# Mutating an antibody against Sulfurisphaera tokodaii GlmS

The target is glutamine--fructose-6-phosphate aminotransferase (GlmS) from Sulfurisphaera tokodaii.

Target sequence: VIEEIKNAERVIVIGAGTSYHAGLYFSIELNRLGINSLPVIASEYYNVRSKKGDLVFAISQSGETIDVLQGIRMMRNSGAKIISLTNVIESAIARESDYKIYMRAGPEIGVAATKTFTTQLASILFILSVLKKENLKKMEK

Starting antibody Fv, with each chain numbered sequentially: VH: QLQLQESGPGLVKPSETLTLTCTVSGGSISSSSYYWVWIRQPPGKGLEWIGSISYSGSTYYNPSLKSRVTVSVDTSKNQFSLKLNSVAATDTALYYCARGLYGDLYGAFDIWGQGTLVTVSS VL: QSALTQPASVSGSPGQSITISCTGTSSDVGSYNLVSWYQQHPGKAPELMIYEVSNRPSGVSDRFSGSKSGNTASLTISGLQAEDEADYYCSSYTSISTWVFGGGTKLTVL

Predicted structure:
């Protein structure tokens, strides 16, 4: 997964609701590391033209977020590779992704997804920490 | 806490346009965690999803109604609306607005209005 | 797209467990973990009881549980009580980006 992010011509980060905000943070930090990135609100996926060389990072705790699923289908059909960040192994988004990262969120209590958002951020921070370490090693060479 | 209230005419003549408004109180219609939904129930019958609109303005409609239905949002009034064109007697129903879970908890209508009865009659 | 099939009625005695089925197709219930269940008492709006197949919203009794196998989702009510007497509807997302409801099941508590 880290190598796919590093080698992508552009990292498109797609999410809905609070997942969009987690993706926005990820995209901002990727750009600070010199990785070209575009955050996308899932319901506006049709405004984004993807091509071979793009990597789509799809964020959905349930793996069933409809606008994310439609967005990754369109972008994959245009040649992009798909990484999913989900909490459900057999979900639709996970099944249709080339690479899969699974969150380890505990059970949700009620309909407010506070634990889910925190787990998304933790996963993103981990990915960023690995990328930052590799970026620092390159500068040392 | 968050409440939904339908408003609109109780009686509409055949071939006219039905317009209903749902007012959201105790929360924001612009929240990225939710989308907004219209559902109806003919007297003595089951529930029928009409359509929905996301916080960003994307719309989704029941194919059987798509040619006649428009759902819109007015963020300045914290309201969303249903427009159903060319109504007939078969459009007589109790109309509900509802809040849908969006994003990471997608898939459910967790808060409903009380419903407003619309009768289509000459 | 097909409607979701529910039994027209089910009945049970207080304290028993009952199960209401919701049968769809591979294009809805079978493909997505987006099944919800709603309880509707006479003259009242529906209330969400189960979402995403098996999750309960805050405030819903743990006597209500949901499951899915293949194209069929199930709502189980344990420890049946008189106030459980109501109409129950399932819903599912479909492959054409729509929502469909089942026809409803009238639960009678004997």
């Amino acid at each position: 997964v880290i190598e796919e992010i590093k080698n992508a011509e552009r990292v498109i980060v797609i999410g809905a609701g609070t997942s969009y905000h987690a993706g926005l943070y990820f995209s901002i930090e990727l750009n600070r590391l010199g990785i070209n990135s575009l955050p996308v609100i899932a319901s506006e996926y049709y405004n984004v033209r993807s091509k071979k060389g793009d990597l789509v990072f799809a964020i959905s705790q349930s793996g069933e977020t409809i606008d994310v699923l439609q967005g990754i289908r369109m972008m994959r059909n245009s040649g992009a590779k798909i990484i999913s960040l989900t909490n459900v192994i057999e979900s639709a988004i996970a099944r249709e992704s080339d690479y899969k990262i699974y969150m380890r969120a505990g059970p949700e209590i009620g309909v407010a997804a506070t634990k889910t958002f925190t787990t998304q951020l933790a996963s993103i921070l981990f990915i960023l920490s690995v990328l930052k370490k590799e970026n620092l090693k390159k500068m040392e060479k | 806490q968050l409440q939904l209230q339908e408003s609109g005419p109780g009686l509409v003549k055949p071939s006219e346009t039905l317009t209903l408004t749902c007012t959201v109180s105790g929360g924001s219609i612009s929240s990225s965690s939710y989308y907004w939904v219209w559902i109806r129930q003919p007297p003595g019958k089951g529930l029928e999803w009409i359509g929905s609109i996301s916080y960003s303005g994307s719309t989704y409609y029941n194919p059987s109604l798509k040619s006649r239905v428009t759902v819109s949002v007015d963020t300045s009034k914290n309201q969303f609306s249903l427009k159903l064109n060319s109504v007939a007697a078969t459009d007589t129903a109790l109309y509900y607005c509802a809040r849908g879970l969006y994003g990471d908890l997608y898939g459910a209508f967790d808060i409903w209005g009380q419903g407003t009865l619309v009768t289509v009659s000459s | 797209q097909s409607a979701l099939t529910q039994p027209a009625s089910v009945s049970g005695s207080p304290g028993q467990s009952i199960t209401i089925s919701c049968t769809g197709t591979s294009s809805d219930v079978g493909s997505y973990n987006l099944v919800s269940w709603y309880q509707q008492h006479p003259g009242k709006a529906p209330e969400l009881m189960i979402y995403e197949v098996s999750n309960r919203p805050s405030g819903v009794s743990d006597r209500f549980s949901g499951s899915k196998s293949g194209n069929t989702a199930s709502l189980t009510i344990s420890g049946l009580q008189a106030e459980d007497e109501a109409d129950y509807y399932c819903s599912s997302y479909t492959s054409i980006s729509t929502w469909v409801f089942g026809g409803g099941t009238k639960l009678t508590v004997l």

Every structure and binding outcome here is a computed prediction, not a measurement.

## Round 1: heavy-chain L101F/G107S

What do L101F/G107S in CDR-H3 mean for target engagement? The starting antibody has no reliable placement on the target, so neither old residue has contacts to assign.

Predicted engagement stays just as poor. An added ring and hydroxyl leave the placement unsettled, and the start remains the incumbent, our best design so far.

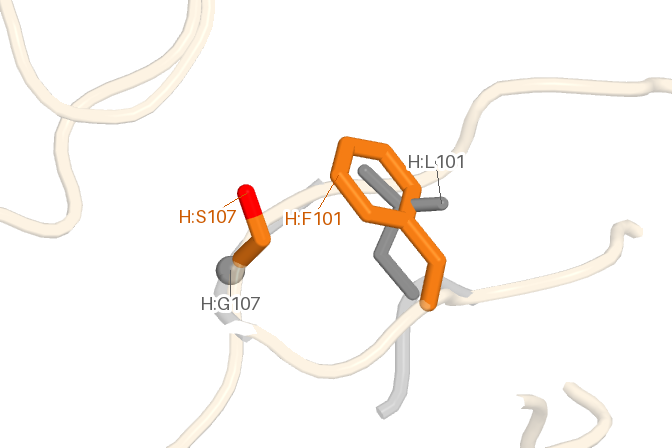
Heavy-chain L101F/G107S, with the old binder overlaid on the new pose: old side chains are gray, new ones orange, and target residues, too distant to appear here, blue. Dashes in these pictures mark polar contacts in a single prediction; the discussion ignores those that don't recur across predictions.

## Round 2: heavy-chain S58R, light-chain L34F/S97Y

Is binding increased, decreased or unchanged when three residues with no known partners become an arginine and two aromatics?

Unchanged, in the prediction. The larger side chains yield no convincing complex, and the incumbent stays.

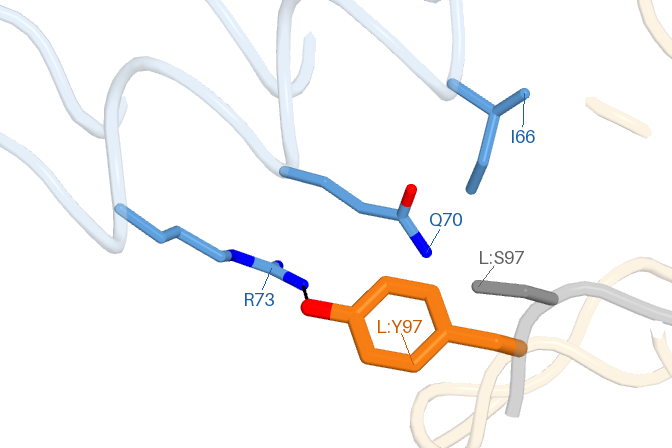
Light-chain S97Y with target I66, Q70 and R73.

## Round 3: heavy-chain S32R/S54Y/D104E, light-chain I96S

Are mutations across four loops, again with no established contacts to lose, likely to strengthen binding?

No, they are predicted to be neutral. Where the antibody sits is still uncertain, and the set is dropped.

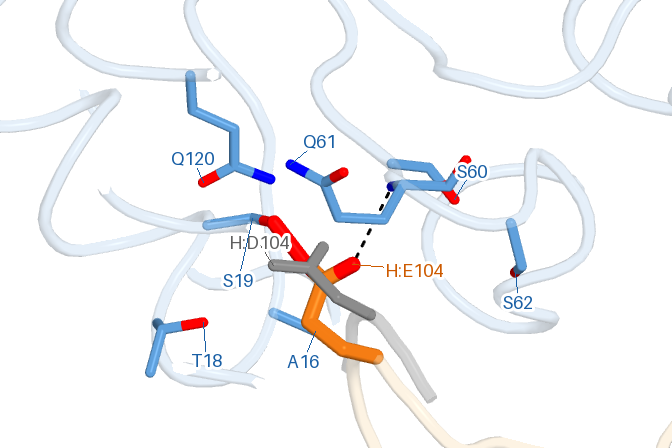
Heavy-chain D104E with target T18, S19, Q61 and S62.

## Round 4: heavy-chain G100T, light-chain E52K

What does replacing a flexible glycine and reversing a charge do to the interaction? Neither old residue has a defined partner.

Nothing notable: modeled binding is equally poor, with no trustworthy contacts to interpret. The incumbent stands.

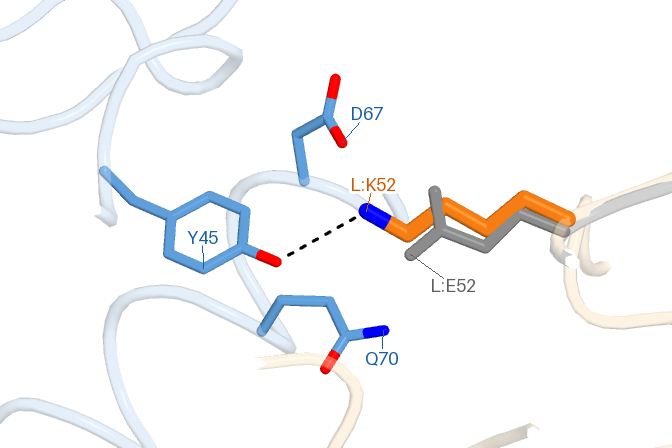
Light-chain E52K, with the old binder overlaid on the new pose, beside target Y45, D67 and Q70.

## Round 5: heavy-chain S54Y/S58R/L105S, light-chain S97Y

What happens to engagement when three serines grow and a leucine shrinks, all without previously defined contacts?

Predicted engagement is far stronger, and this becomes the incumbent. Heavy-chain R58 rests against target Y46 and forms a salt bridge with target D67. Light-chain Y97 lies against target I66, D67 and Q70, hydrogen-bonding to D67. Heavy-chain Y54 and S105 make no lasting contact.

A positive charge and a hydroxyl-bearing ring plausibly suit this acidic, partly hydrophobic helix. Yet both were present in round 2, so the credit belongs to the combination.

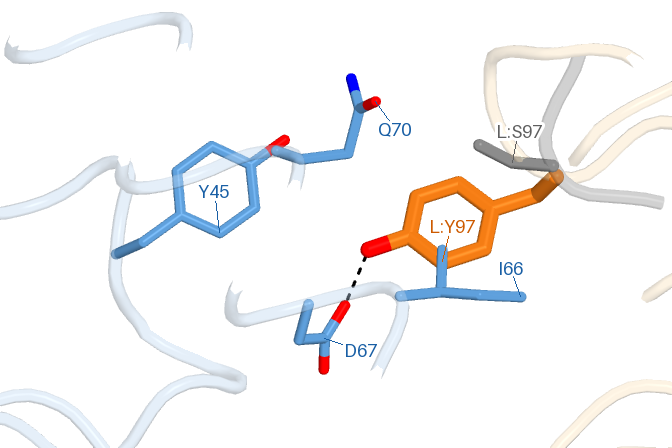
Light-chain S97Y with target Y45, I66, D67 and Q70.

## Round 6: light-chain E52K

Light-chain E52 grazes target S62. Does a lysine here increase binding, decrease it or leave it unchanged?

Predicted binding decreases, and the mutation is dropped. The antibody no longer settles reliably on the target. The charge reversal may matter, but such a faint original contact explains little.

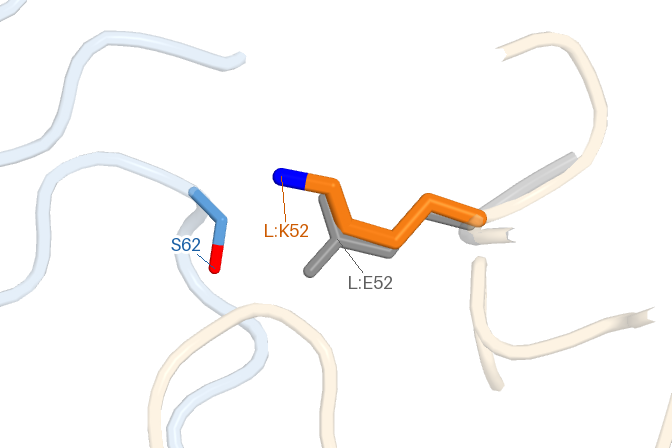
Light-chain E52K with target S62.

## Round 7: heavy-chain S32Y/D104E

Heavy-chain S32 has no regular partner, while D104 makes a backbone hydrogen bond with target S62 and also bonds to target T65. Is S32Y/D104E likely to strengthen binding?

No, it is predicted to weaken it greatly, so the incumbent stays. No dependable pose remains. The longer acid might upset those bonds, or the tyrosine might fit badly in this background; the pair cannot tell us which.

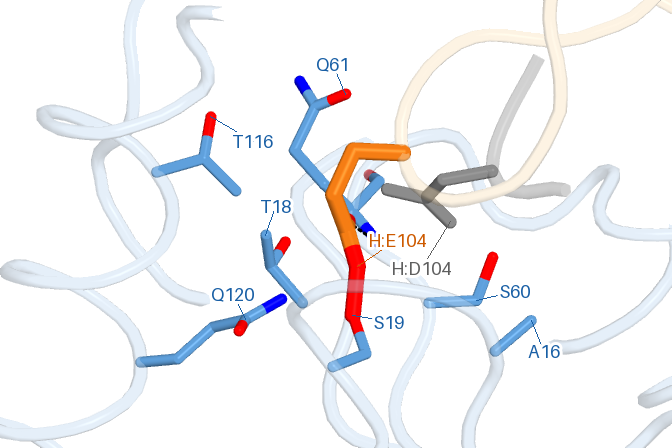
Heavy-chain D104E with target T18, S19, Q61 and Q120.

## Round 8: heavy-chain S32R/Y106G, light-chain E52K

Heavy-chain S32 is unengaged, heavy-chain Y106 leans on target I66, and light-chain E52 brushes target S62. What does mutating all three do to the interaction?

The modeled interaction holds, and the incumbent is kept. Heavy-chain G106 gives up the packing, heavy-chain R32 grazes target I41, and light-chain K52 still brushes S62. Heavy-chain Y35, Y54 and R58 gain contacts with target D67, S43 and Y45, respectively, which may compensate. The cost of E52K seems to depend on context.

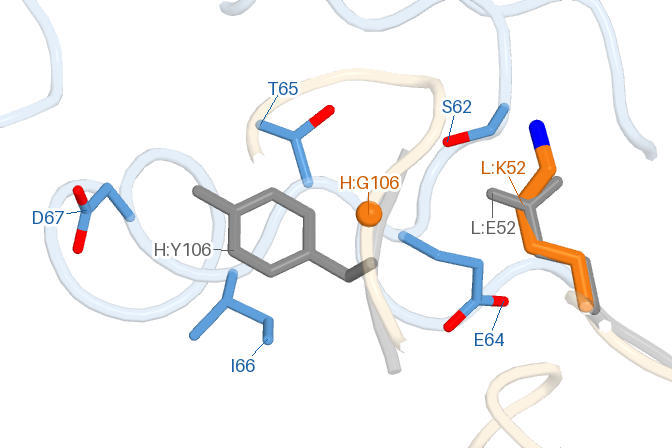
Heavy-chain Y106G and light-chain E52K with target S62, E64 and I66.

## Round 9: heavy-chain G100T, light-chain I96D

Heavy-chain G100 makes no sustained contact, and light-chain I96 just reaches target Q70. How does engagement respond to these mutations?

No real change is predicted, and neither is kept. Heavy-chain T100 stays unengaged and light-chain D96 only skims Q70, suggesting peripheral positions. Extra contacts from heavy-chain Y35, Y54 and R58 bring no net benefit.

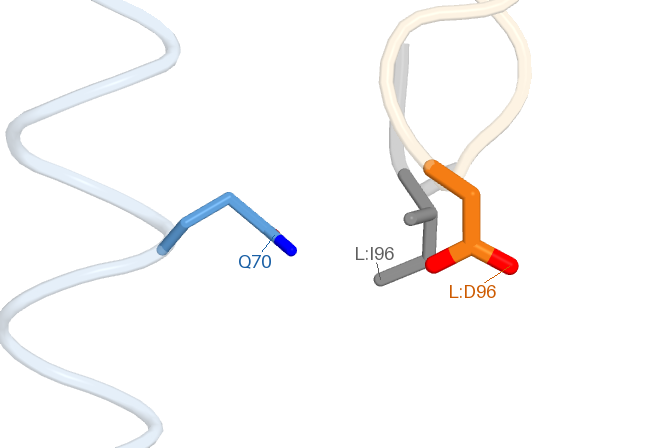
Light-chain I96D with target Q70.

## Round 10: light-chain N33Q

Light-chain N33 nestles against target E64 and makes a backbone hydrogen bond to it. Will a longer amide raise binding, lower it or leave it alone?

It lowers predicted binding, so N33 stays. Q33 keeps both interactions and bonds to the backbone of target E90, while heavy-chain G103 gains a bond to target T65. These contacts do not explain the decline.

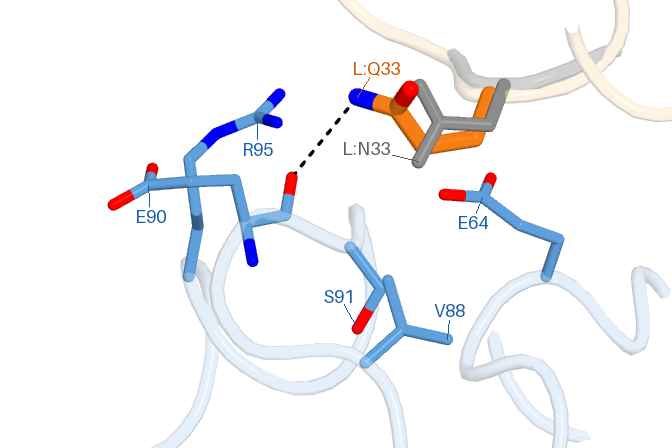
Light-chain N33Q with target E64, V88, E90 and R95.

## Round 11: heavy-chain S52H/D104E, light-chain S95G

Neither serine holds on to the target, while heavy-chain D104 bonds to target S62 and T65. Is this trio likely to strengthen binding?

Yes, slightly, in the prediction, and it becomes the incumbent. Heavy-chain E104 hydrogen-bonds to target S19 and the backbone of target Q61. Light-chain G95 grazes target Q70 and R73, and heavy-chain H52 finds no partner. Glutamate's reach may suit this polar patch, but the same mutation was part of round 7's loss, so its companions probably matter.

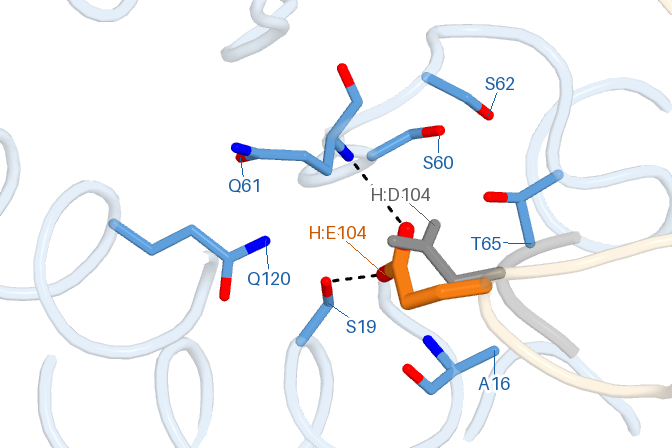
Heavy-chain D104E with target S19, Q61, S62 and T65.

## Round 12: light-chain L34H/Y97I/W99F

All three old residues press against target I66. Light-chain L34 also meets target E64, and Y97 meets target Q70 and bonds to target D67. What do the replacements do to the interaction?

They loosen the modeled interaction sharply and are discarded. The antibody loses its defined placement. A likely reason is disruption of the hydrophobic cluster around I66, along with loss of the tyrosine hydroxyl, though no single mutation can be blamed.

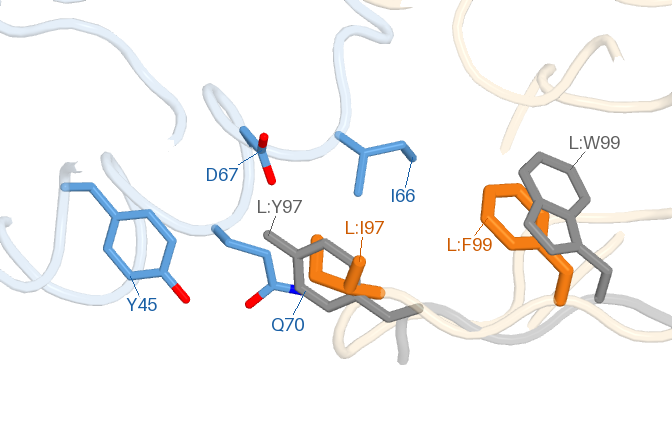
Light-chain Y97I/W99F with target Y45, I66, D67 and Q70.

## Round 13: heavy-chain S32R, light-chain I96D

Neither old residue consistently touches the target in this incumbent. What follows for engagement if both become charged?

Predicted engagement is about the same, and the incumbent stays. Light-chain D96 hydrogen-bonds to target Q70, heavy-chain R32 brushes target E44, and heavy-chain Y106 meets target E64. Heavy-chain E104 loses its bond to target S19, perhaps offsetting those gains.

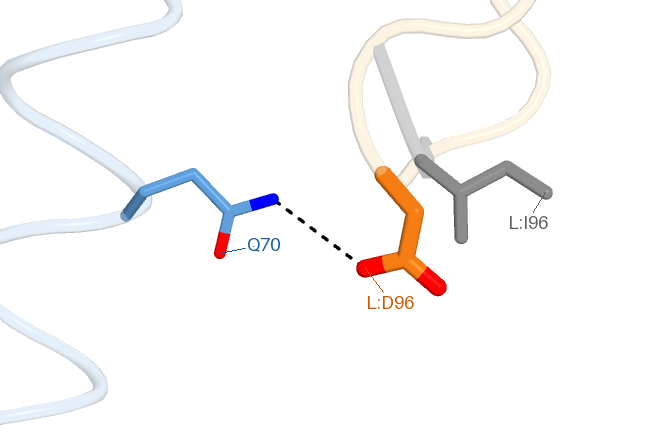
Light-chain I96D with target Q70.

## Round 14: heavy-chain S32R/E104D

Heavy-chain S32 lacks a partner, and E104 bonds to target S19 and Q61. Is binding increased, decreased or unchanged by S32R/E104D?

Decreased, by prediction, so the pair is dropped. R32 skims target I41, while D104 bonds to target S19, T65 and Q120 and rests on T116. Elsewhere, heavy-chain R58 trades its salt bridge for a hydrogen bond to target Y46, heavy-chain Y102 loses packing against target D67, and light-chain W99 leaves target I66. Those losses may outweigh the local gains.

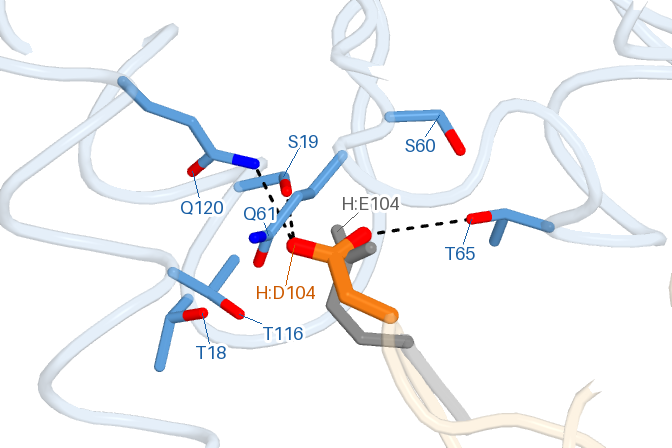
Heavy-chain E104D with target S19, T65, T116 and Q120.

## Round 15: heavy-chain S32Y/Y60N/Y106G

Of these heavy-chain residues, only Y106 has steady contacts, against target T65 and I66. Is the set likely to strengthen binding?

Yes, a slight gain is predicted, and all three carry forward. Y32 lies against target G17 and hydrogen-bonds to target H21, while N60 and G106 stay unengaged. Heavy-chain Y102, G103 and E104 gain contacts with target A16, T65 and Q120, respectively. Glycine may let CDR-H3 settle differently, though its contribution is not isolated.

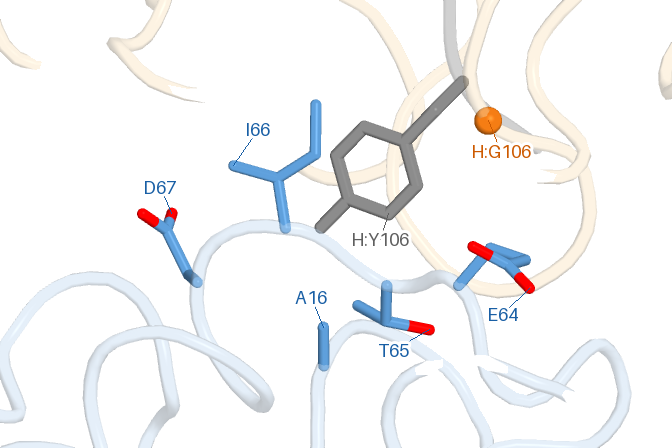
Heavy-chain Y106G with target A16, T65 and I66.

## Round 16: heavy-chain S56R, light-chain I96S

Neither old residue has a lasting target contact. What does this pair do to the interaction?

It tightens the predicted interaction and takes over as incumbent. Heavy-chain R56 forms a salt bridge with target E44, and light-chain S96 brushes target Q70 and R73. The pose shifts: heavy-chain Y32 now meets target I41, S43 and E44, while heavy-chain R58 and Y102 lose their bonds to target D67, and Y102 its packing on target A16. Pairing a long, positive side chain with E44 is a plausible benefit, but neither mutation is tested alone.

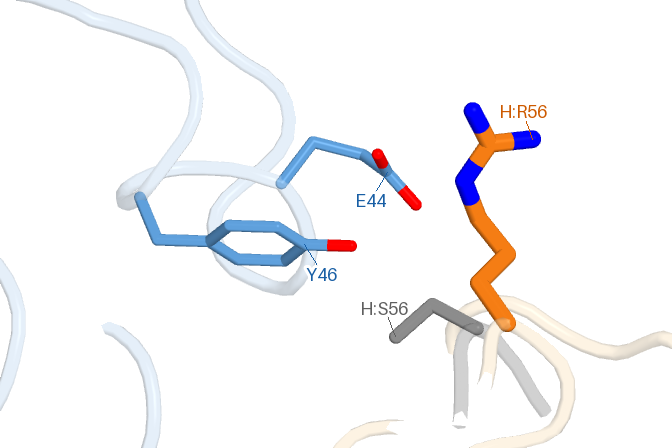
Heavy-chain S56R, with the old binder overlaid on the new pose, beside target E44 and Y46.

## Round 17: heavy-chain G100T

Heavy-chain G100 still has no target partner. What consequence does threonine alone have for engagement?

Essentially none is predicted, and glycine stays. T100 is also unengaged. Heavy-chain R58 regains its salt bridge with target D67, and heavy-chain E104 moves its hydrogen bonding from target T18 to S60, apparently an even trade.

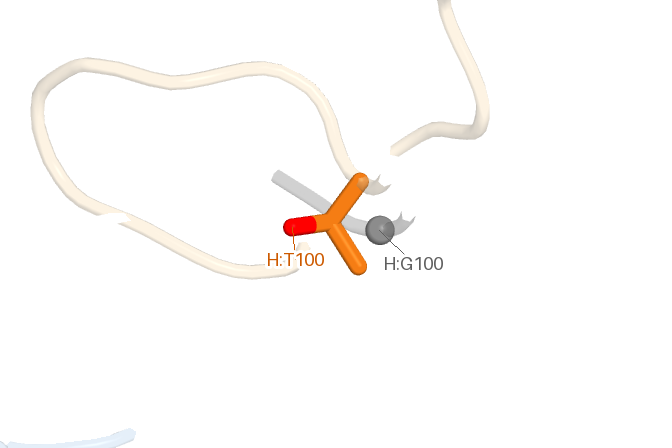
Heavy-chain G100T, with no target residue near enough to draw.

## Round 18: heavy-chain E104D, light-chain E52K

Heavy-chain E104 touches target T18 and bonds to its side chain and backbone, while light-chain E52 grazes target S62. Does this pair increase binding, decrease it or leave it unchanged?

Predicted binding is about unchanged, and the incumbent remains. In a shifted pose, heavy-chain D104 bonds to target S62 and T65, and light-chain K52 has no partner. Heavy-chain R58 and Y102 recover target D67, while heavy-chain Y32 releases target I41, S43 and E44. The antibody seems to exchange one patch for another.

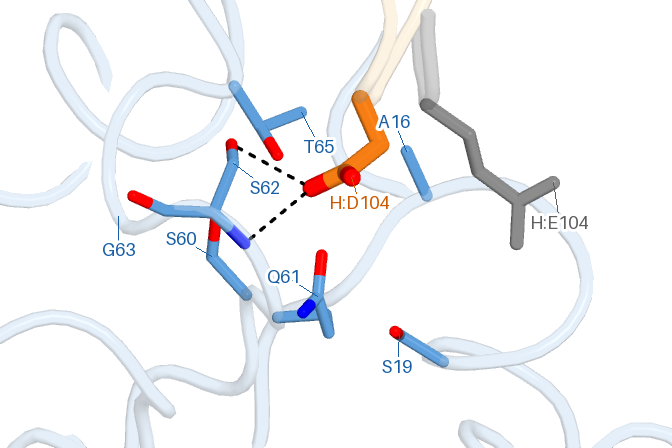
Heavy-chain E104D with target S19, S60, S62 and T65.

## The resulting design

The best design comes from round 16. It carries heavy-chain S32Y/S52H/S54Y/S56R/S58R/Y60N/D104E/L105S/Y106G and light-chain S95G/I96S/S97Y. Its predicted binding is far better than the start's, with moderate confidence in the modeled interface.

Final sequence: VH: QLQLQESGPGLVKPSETLTLTCTVSGGSISSYSYYWVWIRQPPGKGLEWIGHIYYRGRTNYNPSLKSRVTVSVDTSKNQFSLKLNSVAATDTALYYCARGLYGESGGAFDIWGQGTLVTVSS VL: QSALTQPASVSGSPGQSITISCTGTSSDVGSYNLVSWYQQHPGKAPELMIYEVSNRPSGVSDRFSGSKSGNTASLTISGLQAEDEADYYCSSYTGSYTWVFGGGTKLTVL

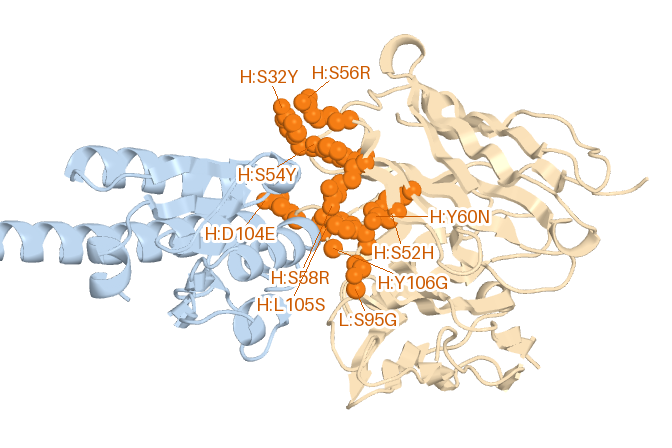
The whole final complex, with the target pale blue, the binder pale orange and side chains that differ from the start as orange spheres.

## What this target wants from a binder

The predictions favor hydrophobic and aromatic side chains around target I66, supplied by light-chain L34, Y93, Y97 and W99. Tyrosine suits this helix because it can both pack and hydrogen-bond: light-chain Y97 and heavy-chain Y35 bond to target D67, light-chain Y93 to target Q70, and light-chain Y32 to target R73. Beside target E64, light-chain position 33 does better with asparagine than glutamine.

Around target S43, E44 and Y46, the favored design uses tyrosines at heavy-chain 32 and 54 and arginines at 56 and 58, with R56 countering the charge of E44. The polar patch near target T18 and S62 accepts an acid at heavy-chain 104, where the preferred length appears to depend on the accompanying mutations.

The predictions argue against reworking the cluster around target I66 all at once, lengthening light-chain N33, or reversing the charge of light-chain E52 on its own. They show no benefit from heavy-chain G100T or from sets containing heavy-chain S32R or light-chain I96D. An added hydrogen bond is not enough reason to keep a mutation, since several designs gain one with no improvement in predicted binding.